# Tuning a nanobody against a ParB/Sulfiredoxin domain-containing protein

Target, a ParB/Sulfiredoxin domain-containing protein (possibly a single domain of it): MKVELVAIEWLRAHEETRPKKVRELAKITKKWGCYTKPLLVDRESGSILDGHHRHAVGHILNLVRLPVVLFDYLEDDSITVEPWPNCGLETLTKQDIVQMSISDELYPPKTSRHTTSWNSPPIAESLERLAKSND

Starting nanobody: QVQLVESGGGLVQAGGSLRLSCAASRSFQSYPFYGWYRQAPGKQRELVADIWIGGFIDYADSVKGRFTIARDNAKNTAYLQMNSLKPEDTAVYYCNAVSLDSRIKELWGQGTQVTVSS

Predicted starting complex, target first:
């Protein structure tokens, strides 16, 4: 799986963020000057599978692209989703995730949990590069 | 739809002061983040100051001790008090606000010109 840079406006959240976590992540991201972990994203819909706080940080830092890994989510058995314990849902499907991401609503924080066998390589995508529409 | 409106820019002599205001057009949404940016001709836009809900503030090194950012949540307004102005502070100043409570929205004002004459 390859890390790609995609337009931040193409990405679609399905879950709320926690403002305190966004602030803390934004501060450390500014200190590092780069992103160190890609977002996991559905190729077809732009749905964020993992990385909602990194998505919010991208907006806070006025970035125009974010580093992602694109999955053929609905068809890829190597990535799975389930509800977090105590979130109030007994089941949660990939279709539910995509449907929420294209809606005008969001799940509360800590609702979906994605698990994948894919291991992210270390990355260092500079904020200077991410602030530009192209290379 | 919410809009940001900047005001308070103008022409001022070096050593003078200006107070910029940035008002959101609707009072029904909280913004955990406000930022002031500036862009001088031929230069890239730079962060001047930001303020988070909860009172956390950061300043660019070039303005520390001279500029003060504040917010009034009841009025959905952010302020930038600019003291001891220098000709190098001449720029268009932009207000930015980010909503995190629904789909993330970045709001930008149209900018207000600040010109500092020597």

The target site considered here takes in two helical stretches, one bearing Pro19, Val22, Arg23, Ala26, Lys27 and Lys30, the other His55, Ala56, His59 and Ile60. Loops contribute Glu16, Thr17, Asn62, Asp104 and Leu106. Residues are numbered sequentially along each chain, without an antibody numbering scheme.

However believable they look, all the structures and binding effects below were computed, and none was measured. A script chose the swaps, building each candidate on the best design so far, called the reference. The first reference was the starting nanobody, which had no reliable predicted position on the target.

## 1. Phe56 to Trp, Ser102 to Pro

Swapping the binder's Phe56 to Trp in CDR2 and Ser102 to Pro in CDR3 gave a candidate that underperformed the reference in silico. Trp enlarges the aromatic ring and Pro restricts the backbone, but neither design docked convincingly, so contacts could not explain the difference.

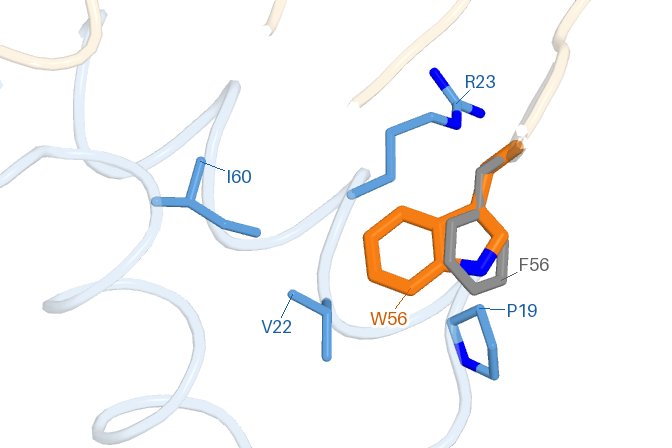
Phe56 to Trp near target Pro19, Val22, Arg23 and Ile60, with the old binder laid onto the new pose (old side chain gray, new one orange, target residues blue). Throughout, dashed lines are the polar contacts of just the one model drawn; the text counts only contacts that most of the models share.

## 2. Trp52 to Glu, Phe56 to Val

With Trp52 to Glu and Phe56 to Val, the nanobody underperformed in silico. Two CDR2 aromatics gave way to an acid and a small branched side chain. Lost hydrophobic surface may have mattered, though there was no dependable pose to check that against.

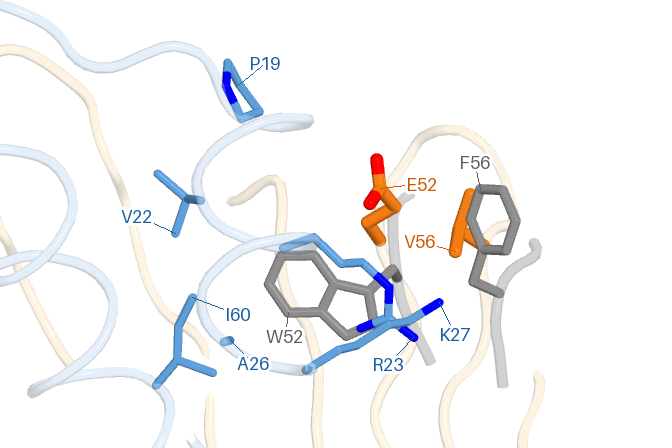
Trp52 to Glu and Phe56 to Val, with target Pro19, Val22, Arg23, Ala26, Lys27 and Ile60.

## 3. Asp58 to Val, Val98 to Ile, Ile104 to Thr

This candidate combined Asp58 to Val in CDR2 with Val98 to Ile and Ile104 to Thr in CDR3, and it underperformed in silico. It shed a charge, lengthened one aliphatic side chain and made another polar. Its placement remained uncertain, and no single swap could be blamed.

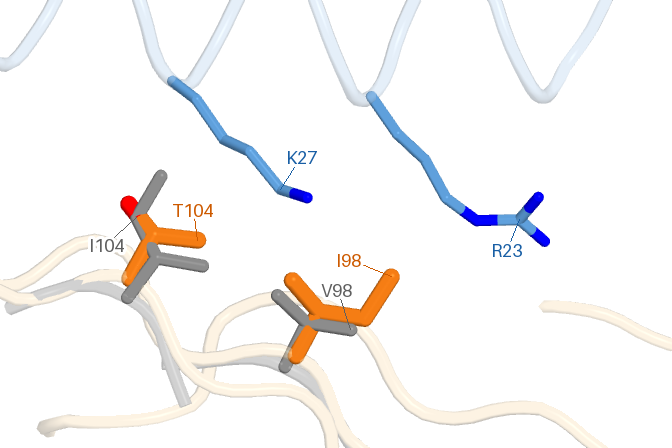
Ile104 to Thr and Val98 to Ile near target Arg23 and Lys27, with the old binder laid onto the new pose.

## 4. Val98 to Asp, Ser102 to Gly, Arg103 to Lys

Three CDR3 swaps, Val98 to Asp, Ser102 to Gly and Arg103 to Lys, together underperformed the reference in silico. The loop gained an acid and some backbone freedom while staying positive at 103, but no trustworthy interface emerged.

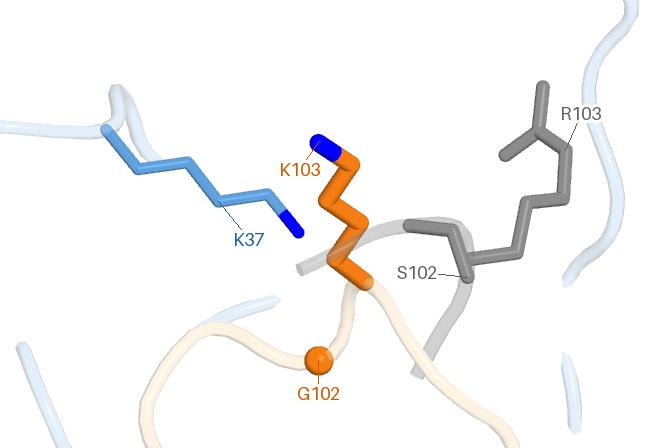
Arg103 to Lys and Ser102 to Gly near target Lys37, with the old binder superimposed on the new pose.

## 5. Arg103 to Ser

On its own, Arg103 to Ser underperformed in silico. A short hydroxyl side chain replaced a long cationic one in CDR3. With the binding mode unresolved, the reason stayed unknown.

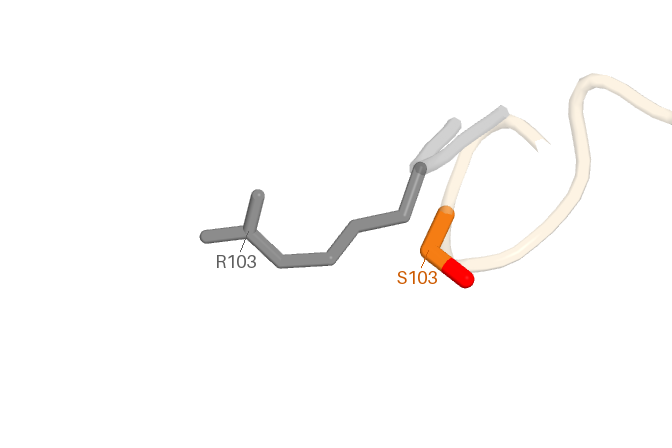
Arg103 to Ser, with the old binder laid onto the new pose and no target residue near enough to draw.

## 6. Arg103 to Trp

Arg103 to Trp, at the same binder position, also underperformed in silico. A bulky aromatic settled the pose no better than Ser had, so removing this charge was evidently not enough in the starting background.

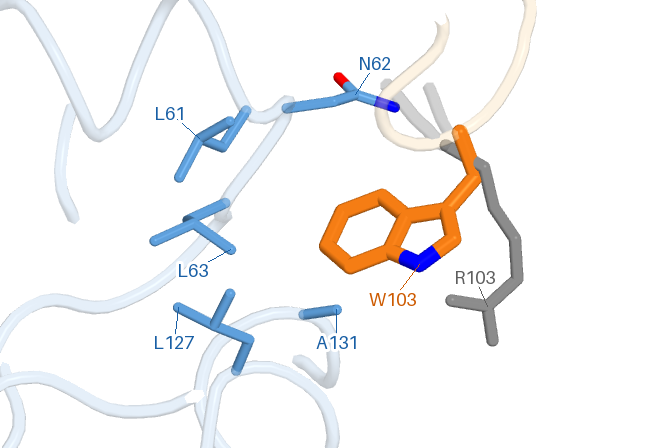
Arg103 to Trp near target Leu61, Asn62, Leu63, Leu127 and Ala131, with the old binder overlaid on the new pose.

## 7. Trp52 to Phe, Phe56 to Ser

Pairing Trp52 to Phe with Phe56 to Ser produced a candidate that underperformed in silico. Like candidate 2, it reduced the aromatic surface of CDR2, hinting that the original rings were useful. No credible contacts were available to confirm this.

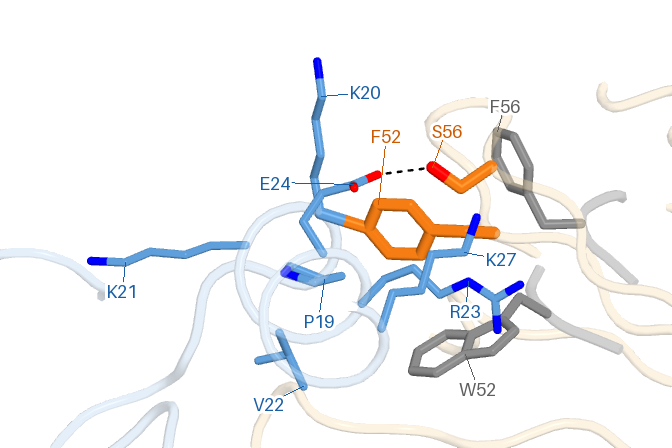
Trp52 to Phe and Phe56 to Ser beside target Pro19 through Glu24 and Lys27.

## 8. Asp58 to Ser, Leu100 to Phe, Arg103 to Tyr

The binder carrying Asp58 to Ser, Leu100 to Phe and Arg103 to Tyr underperformed the reference in silico. Two charges went and CDR3 gained two rings, yet the extra aromatic surface brought no well-defined docking.

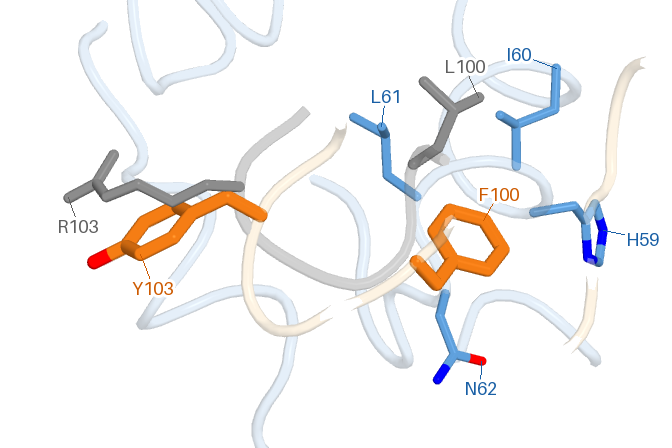
Arg103 to Tyr and Leu100 to Phe near target His59 through Asn62, with the old binder laid onto the new pose.

## 9. Phe56 to Ser, Arg103 to Gly, Ile104 to Val

Phe56 to Ser, Arg103 to Gly and Ile104 to Val underperformed in silico as a set. All three shrank side chains in CDR2 or CDR3, and the pose was too uncertain to interpret. The starting nanobody remained the reference.

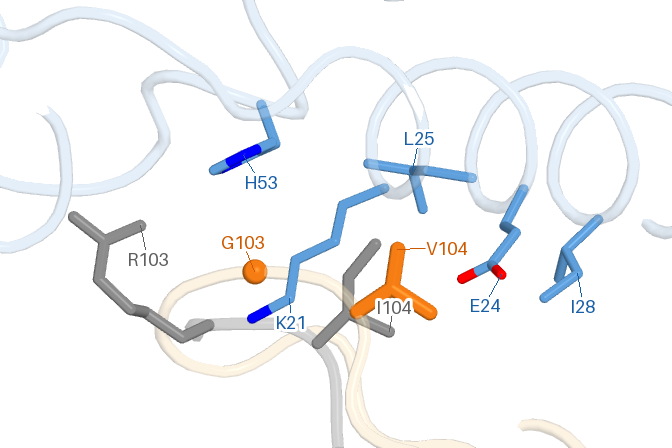
Arg103 to Gly and Ile104 to Val near target Lys21, Glu24, Leu25, Ile28 and His53, with the old binder overlaid on the new pose.

## 10. Phe33 to Lys, Gly54 to Asp, Ser102 to Gly

With Phe33 to Lys in CDR1, Gly54 to Asp in CDR2 and Ser102 to Gly in CDR3, the candidate outperformed the reference in silico by a wide margin. All three swaps were carried forward.

The nanobody now had a well-defined pose. Its Lys33 lay against target Ile60 and hydrogen-bonded to that residue's backbone, a double role suited to a long carbon chain ending in an amine. Binder Asp54 formed a salt bridge with target Arg23, complementing a basic helix face. Binder Gly102 only grazed target Leu106. The contacts point toward Lys33 and Asp54, but neither was tested alone.

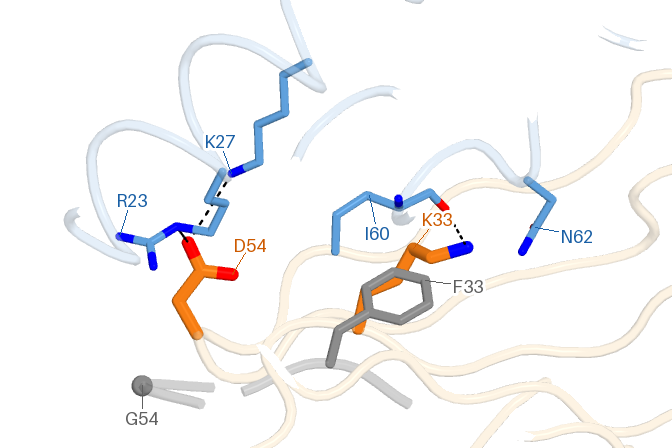
Phe33 to Lys and Gly54 to Asp, with target Arg23, Lys27, Ile60 and Asn62.

## 11. Val98 to Gly, Arg103 to Lys, Glu106 to Met

The CDR3 swaps Val98 to Gly, Arg103 to Lys and Glu106 to Met underperformed the new reference in silico and were dropped.

Binder Val98 had rested on target Ile60, whereas Gly made no lasting contact. Met106 still touched target His59 but lacked the hydrogen bond Glu had made. Lys103 kept Arg's hydrogen bonds to the target backbone. The pose also shifted, and binder Lys33 stopped packing against target Ile60. Some packing was gained elsewhere, but the poorer engagement of target His59 and Ile60 plausibly outweighed it.

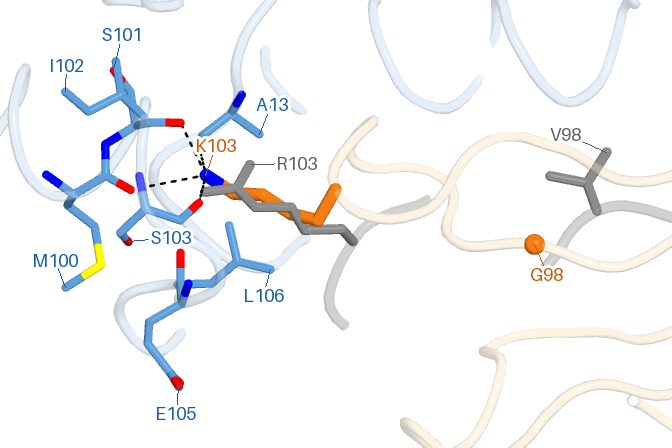
Arg103 to Lys and Val98 to Gly, with target Ala13, Met100 through Ser103, Glu105 and Leu106.

## 12. Asn96 to Arg, Arg103 to Leu

Asn96 to Arg plus Arg103 to Leu, both in CDR3, outperformed in silico, and this candidate became the reference.

Binder Asn96 had only brushed target Asn62. The longer Arg packed against it, hydrogen-bonded to it, and reached the backbone of target His59 and Ile60 as well. Binder Arg103 had bonded to the backbone of target Ala13, Met100, Ser101, Ser103 and Glu105, but sat near the like charge of target Arg12. Leu gave up those bonds, removed that potential repulsion and nestled against target Asp104 and Leu106. Either swap, or both, could account for the gain.

Elsewhere, binder Tyr37 lost its hydrogen bond to target Asn62, binder Ile53 met target Arg23, and binder Asp54 exchanged its Arg23 salt bridge for one with target Lys27.

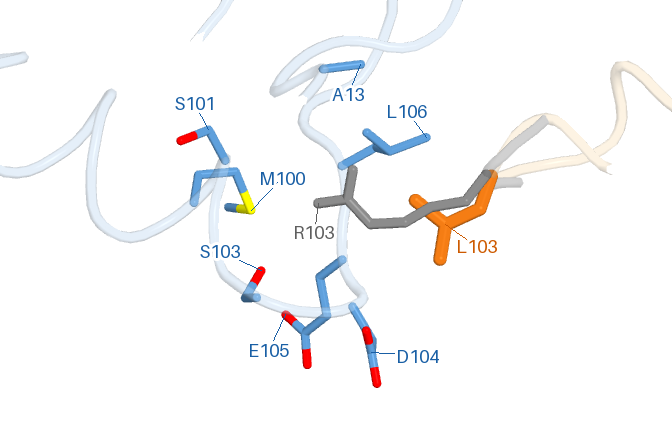
Arg103 to Leu, with target Ala13, Met100, Ser101 and Ser103 through Leu106.

## 13. Lys33 to Gly, Asp54 to Gln, Leu100 to Ile

A candidate with Lys33 to Gly, Asp54 to Gln and Leu100 to Ile underperformed heavily in silico. In the reference, these three binder residues had respectively held target Ile60, paired with target Lys27 and covered target Pro19 and Val22. The variant could no longer be placed reliably. Deleting a side chain, neutralizing a charge and moving a branch point probably disturbed too much at once.

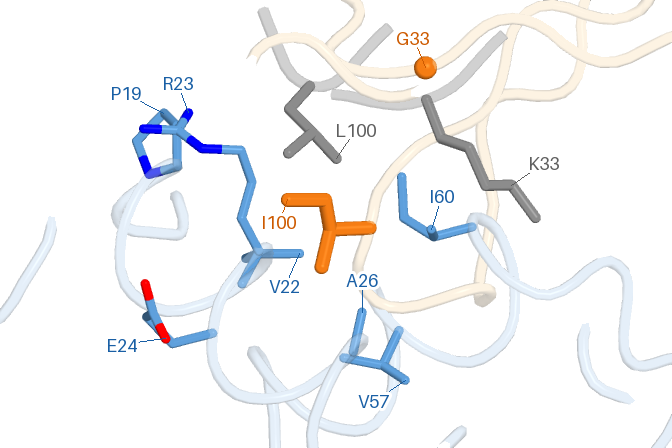
Leu100 to Ile and Lys33 to Gly near target Pro19, Val22, Arg23 and Ile60, with the variant laid onto the earlier pose.

## 14. Asp54 to Ala, Leu103 to Ile, Ile104 to Thr

Swapping Asp54 to Ala, Leu103 to Ile and Ile104 to Thr left the binder underperforming severely in silico. Again the pose became undefined. Ala could not supply the salt bridge to target Lys27, and Thr offered less nonpolar surface where binder Ile104 had met target Ala56 and His59. Those are plausible causes, although the new shape at 103, previously against target Asp104 and Leu106, may have contributed.

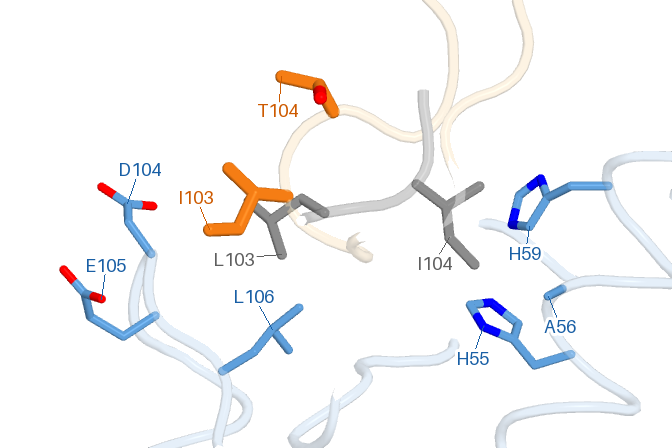
Leu103 to Ile and Ile104 to Thr, with target His55, Ala56, His59 and Asp104 through Leu106.

## 15. Arg96 to Asn, Ile104 to Leu

Arg96 to Asn together with Ile104 to Leu greatly underperformed the reference in silico. No dependable pose remained. Asn presumably could not reach the backbone of target His59 and Ile60, and Leu may have fitted target Ala56 and His59 less well than Ile. Candidate 10 had docked clearly with Asn96, so that reversion may not be the whole explanation.

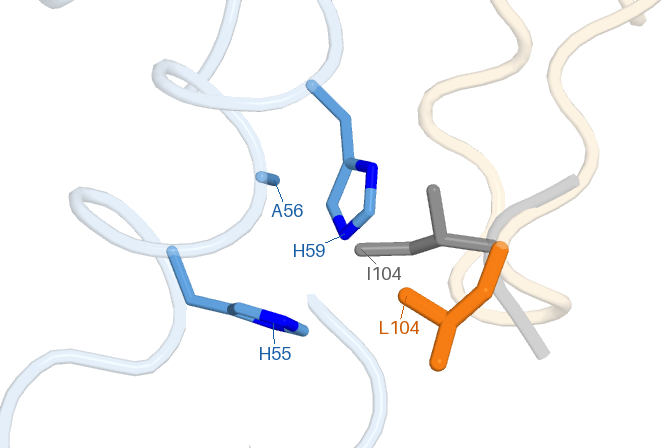
Ile104 to Leu near target His55, Ala56 and His59, with the variant laid onto the earlier pose.

## 16. Lys33 to Val, Leu103 to Ile, Ile104 to Ser

The combination of Lys33 to Val, Leu103 to Ile and Ile104 to Ser underperformed in silico by a large margin, leaving candidate 12 as the reference.

Binder Val33 still touched target Ile60, but its side chain had no donor for the backbone hydrogen bond. Ile103 stayed against the target loop, while the small, polar Ser104 lost hold of target Ala56 and His59. The pose moved, breaking binder Asp50's salt bridge to target Lys30 and restoring Asp54's to target Arg23. The losses at 33 and 104 seem the likeliest causes.

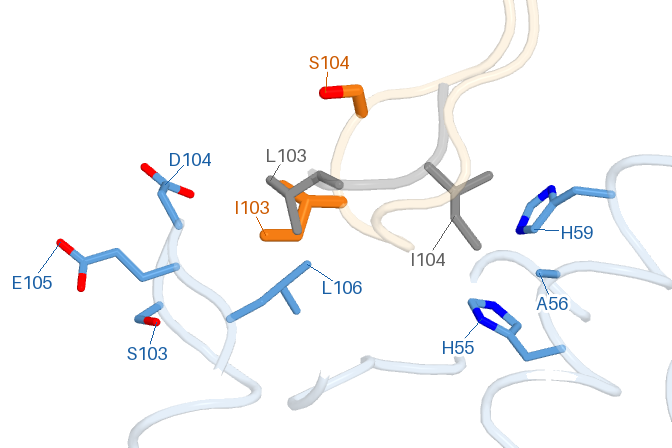
Leu103 to Ile and Ile104 to Ser, with target His55, Ala56, His59 and Ser103 through Leu106.

## 17. Pro32 to His

The lone CDR1 swap Pro32 to His outperformed the reference in silico and was kept.

Pro had leaned on target Arg23 and Ile60, whereas His lay against target Pro19, a pairing of rings that is often favorable. Binder Asp54 regained packing and a salt bridge with target Arg23, and binder Leu100 added contact with target Ile60. In exchange, binder Asp50, Trp52 and Ile53 lost their respective contacts with target Lys30, Ala26 and Arg23. The gain belongs to this swap, though it may have come partly through that rearrangement.

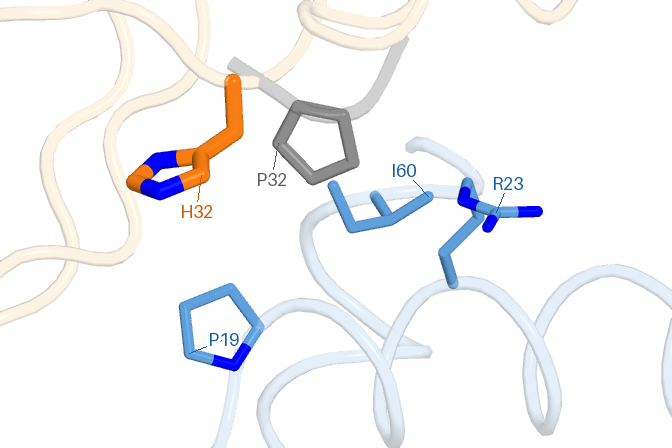
Pro32 to His, with target Pro19, Arg23 and Ile60.

## 18. Arg96 to Asn, Leu100 to Tyr, Ile104 to Leu

With Arg96 to Asn, Leu100 to Tyr and Ile104 to Leu, the candidate underperformed sharply in silico and was discarded.

Neither binder Asn96 nor Leu104 kept a stable contact. The larger Tyr100 left target Pro19 and spread across Val22, Ala56, His59 and Ile60, possibly crowding out binder Leu104. As the pose shifted, binder Lys33 lost its backbone hydrogen bond and Asp58 its salt bridge to target Lys30. Broader contact at one position apparently did not compensate.

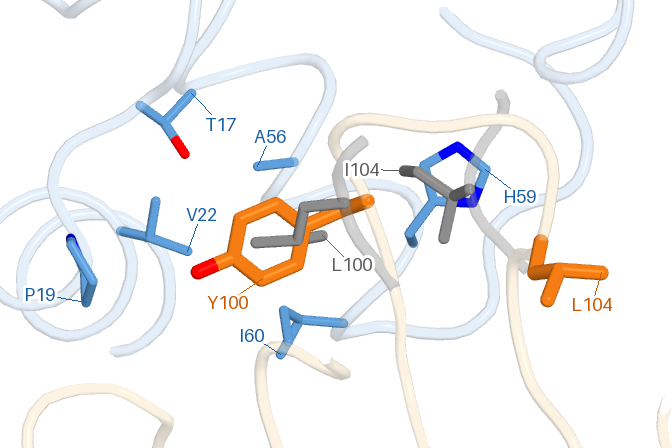
Leu100 to Tyr and Ile104 to Leu near target Pro19, Val22, Ala56, His59 and Ile60, with the old binder laid onto the new pose.

## What this target wants from a binder

Candidate 17 was the best overall, far outperforming the start in silico with a confidently predicted interface. It carried Pro32 to His, Phe33 to Lys, Gly54 to Asp, Asn96 to Arg, Ser102 to Gly and Arg103 to Leu.

Final nanobody: QVQLVESGGGLVQAGGSLRLSCAASRSFQSYHKYGWYRQAPGKQRELVADIWIDGFIDYADSVKGRFTIARDNAKNTAYLQMNSLKPEDTAVYYCRAVSLDGLIKELWGQGTQVTVSS

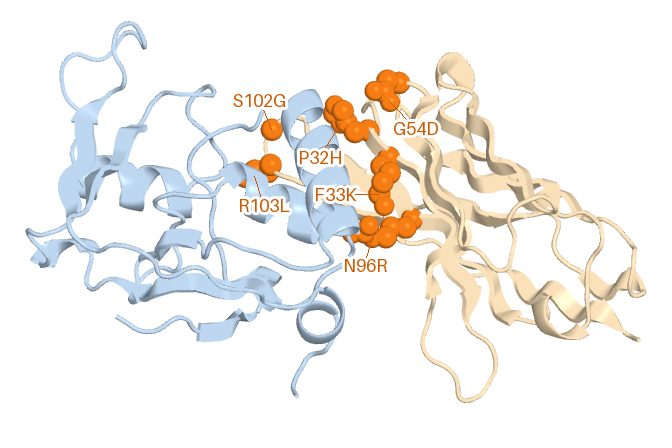
The whole final complex, with the target pale blue, the binder pale orange and side chains that differ from the start as orange spheres.

The predictions favored a binder that surrounded target His59 and Ile60. Long hydrogen-bond donors, binder Lys33 and Arg96, reached the backbone there, while Glu106 bonded to target His59. Aliphatic CDR3 residues supplied packing: Val98 on target Ile60, Leu100 on target Pro19, Val22 and Ile60, Leu103 on target Asp104 and Leu106, and Ile104 on target Ala56 and His59.

Along the basic helix, the favored design mixed acids with rings. Binder Asp54 and Asp58 paired with target Arg23 and Lys30, while His32 covered target Pro19, Trp52 target Arg23 and Ile60, and Phe56 target Lys27.

The predictions disfavored candidates that shortened binder Lys33 or Arg96, neutralized Asp54, trimmed the CDR2 aromatics or replaced Ile104, even with Leu. Those swaps always came in combinations, so they mark positions to treat cautiously, and only His32 showed its predicted benefit in isolation.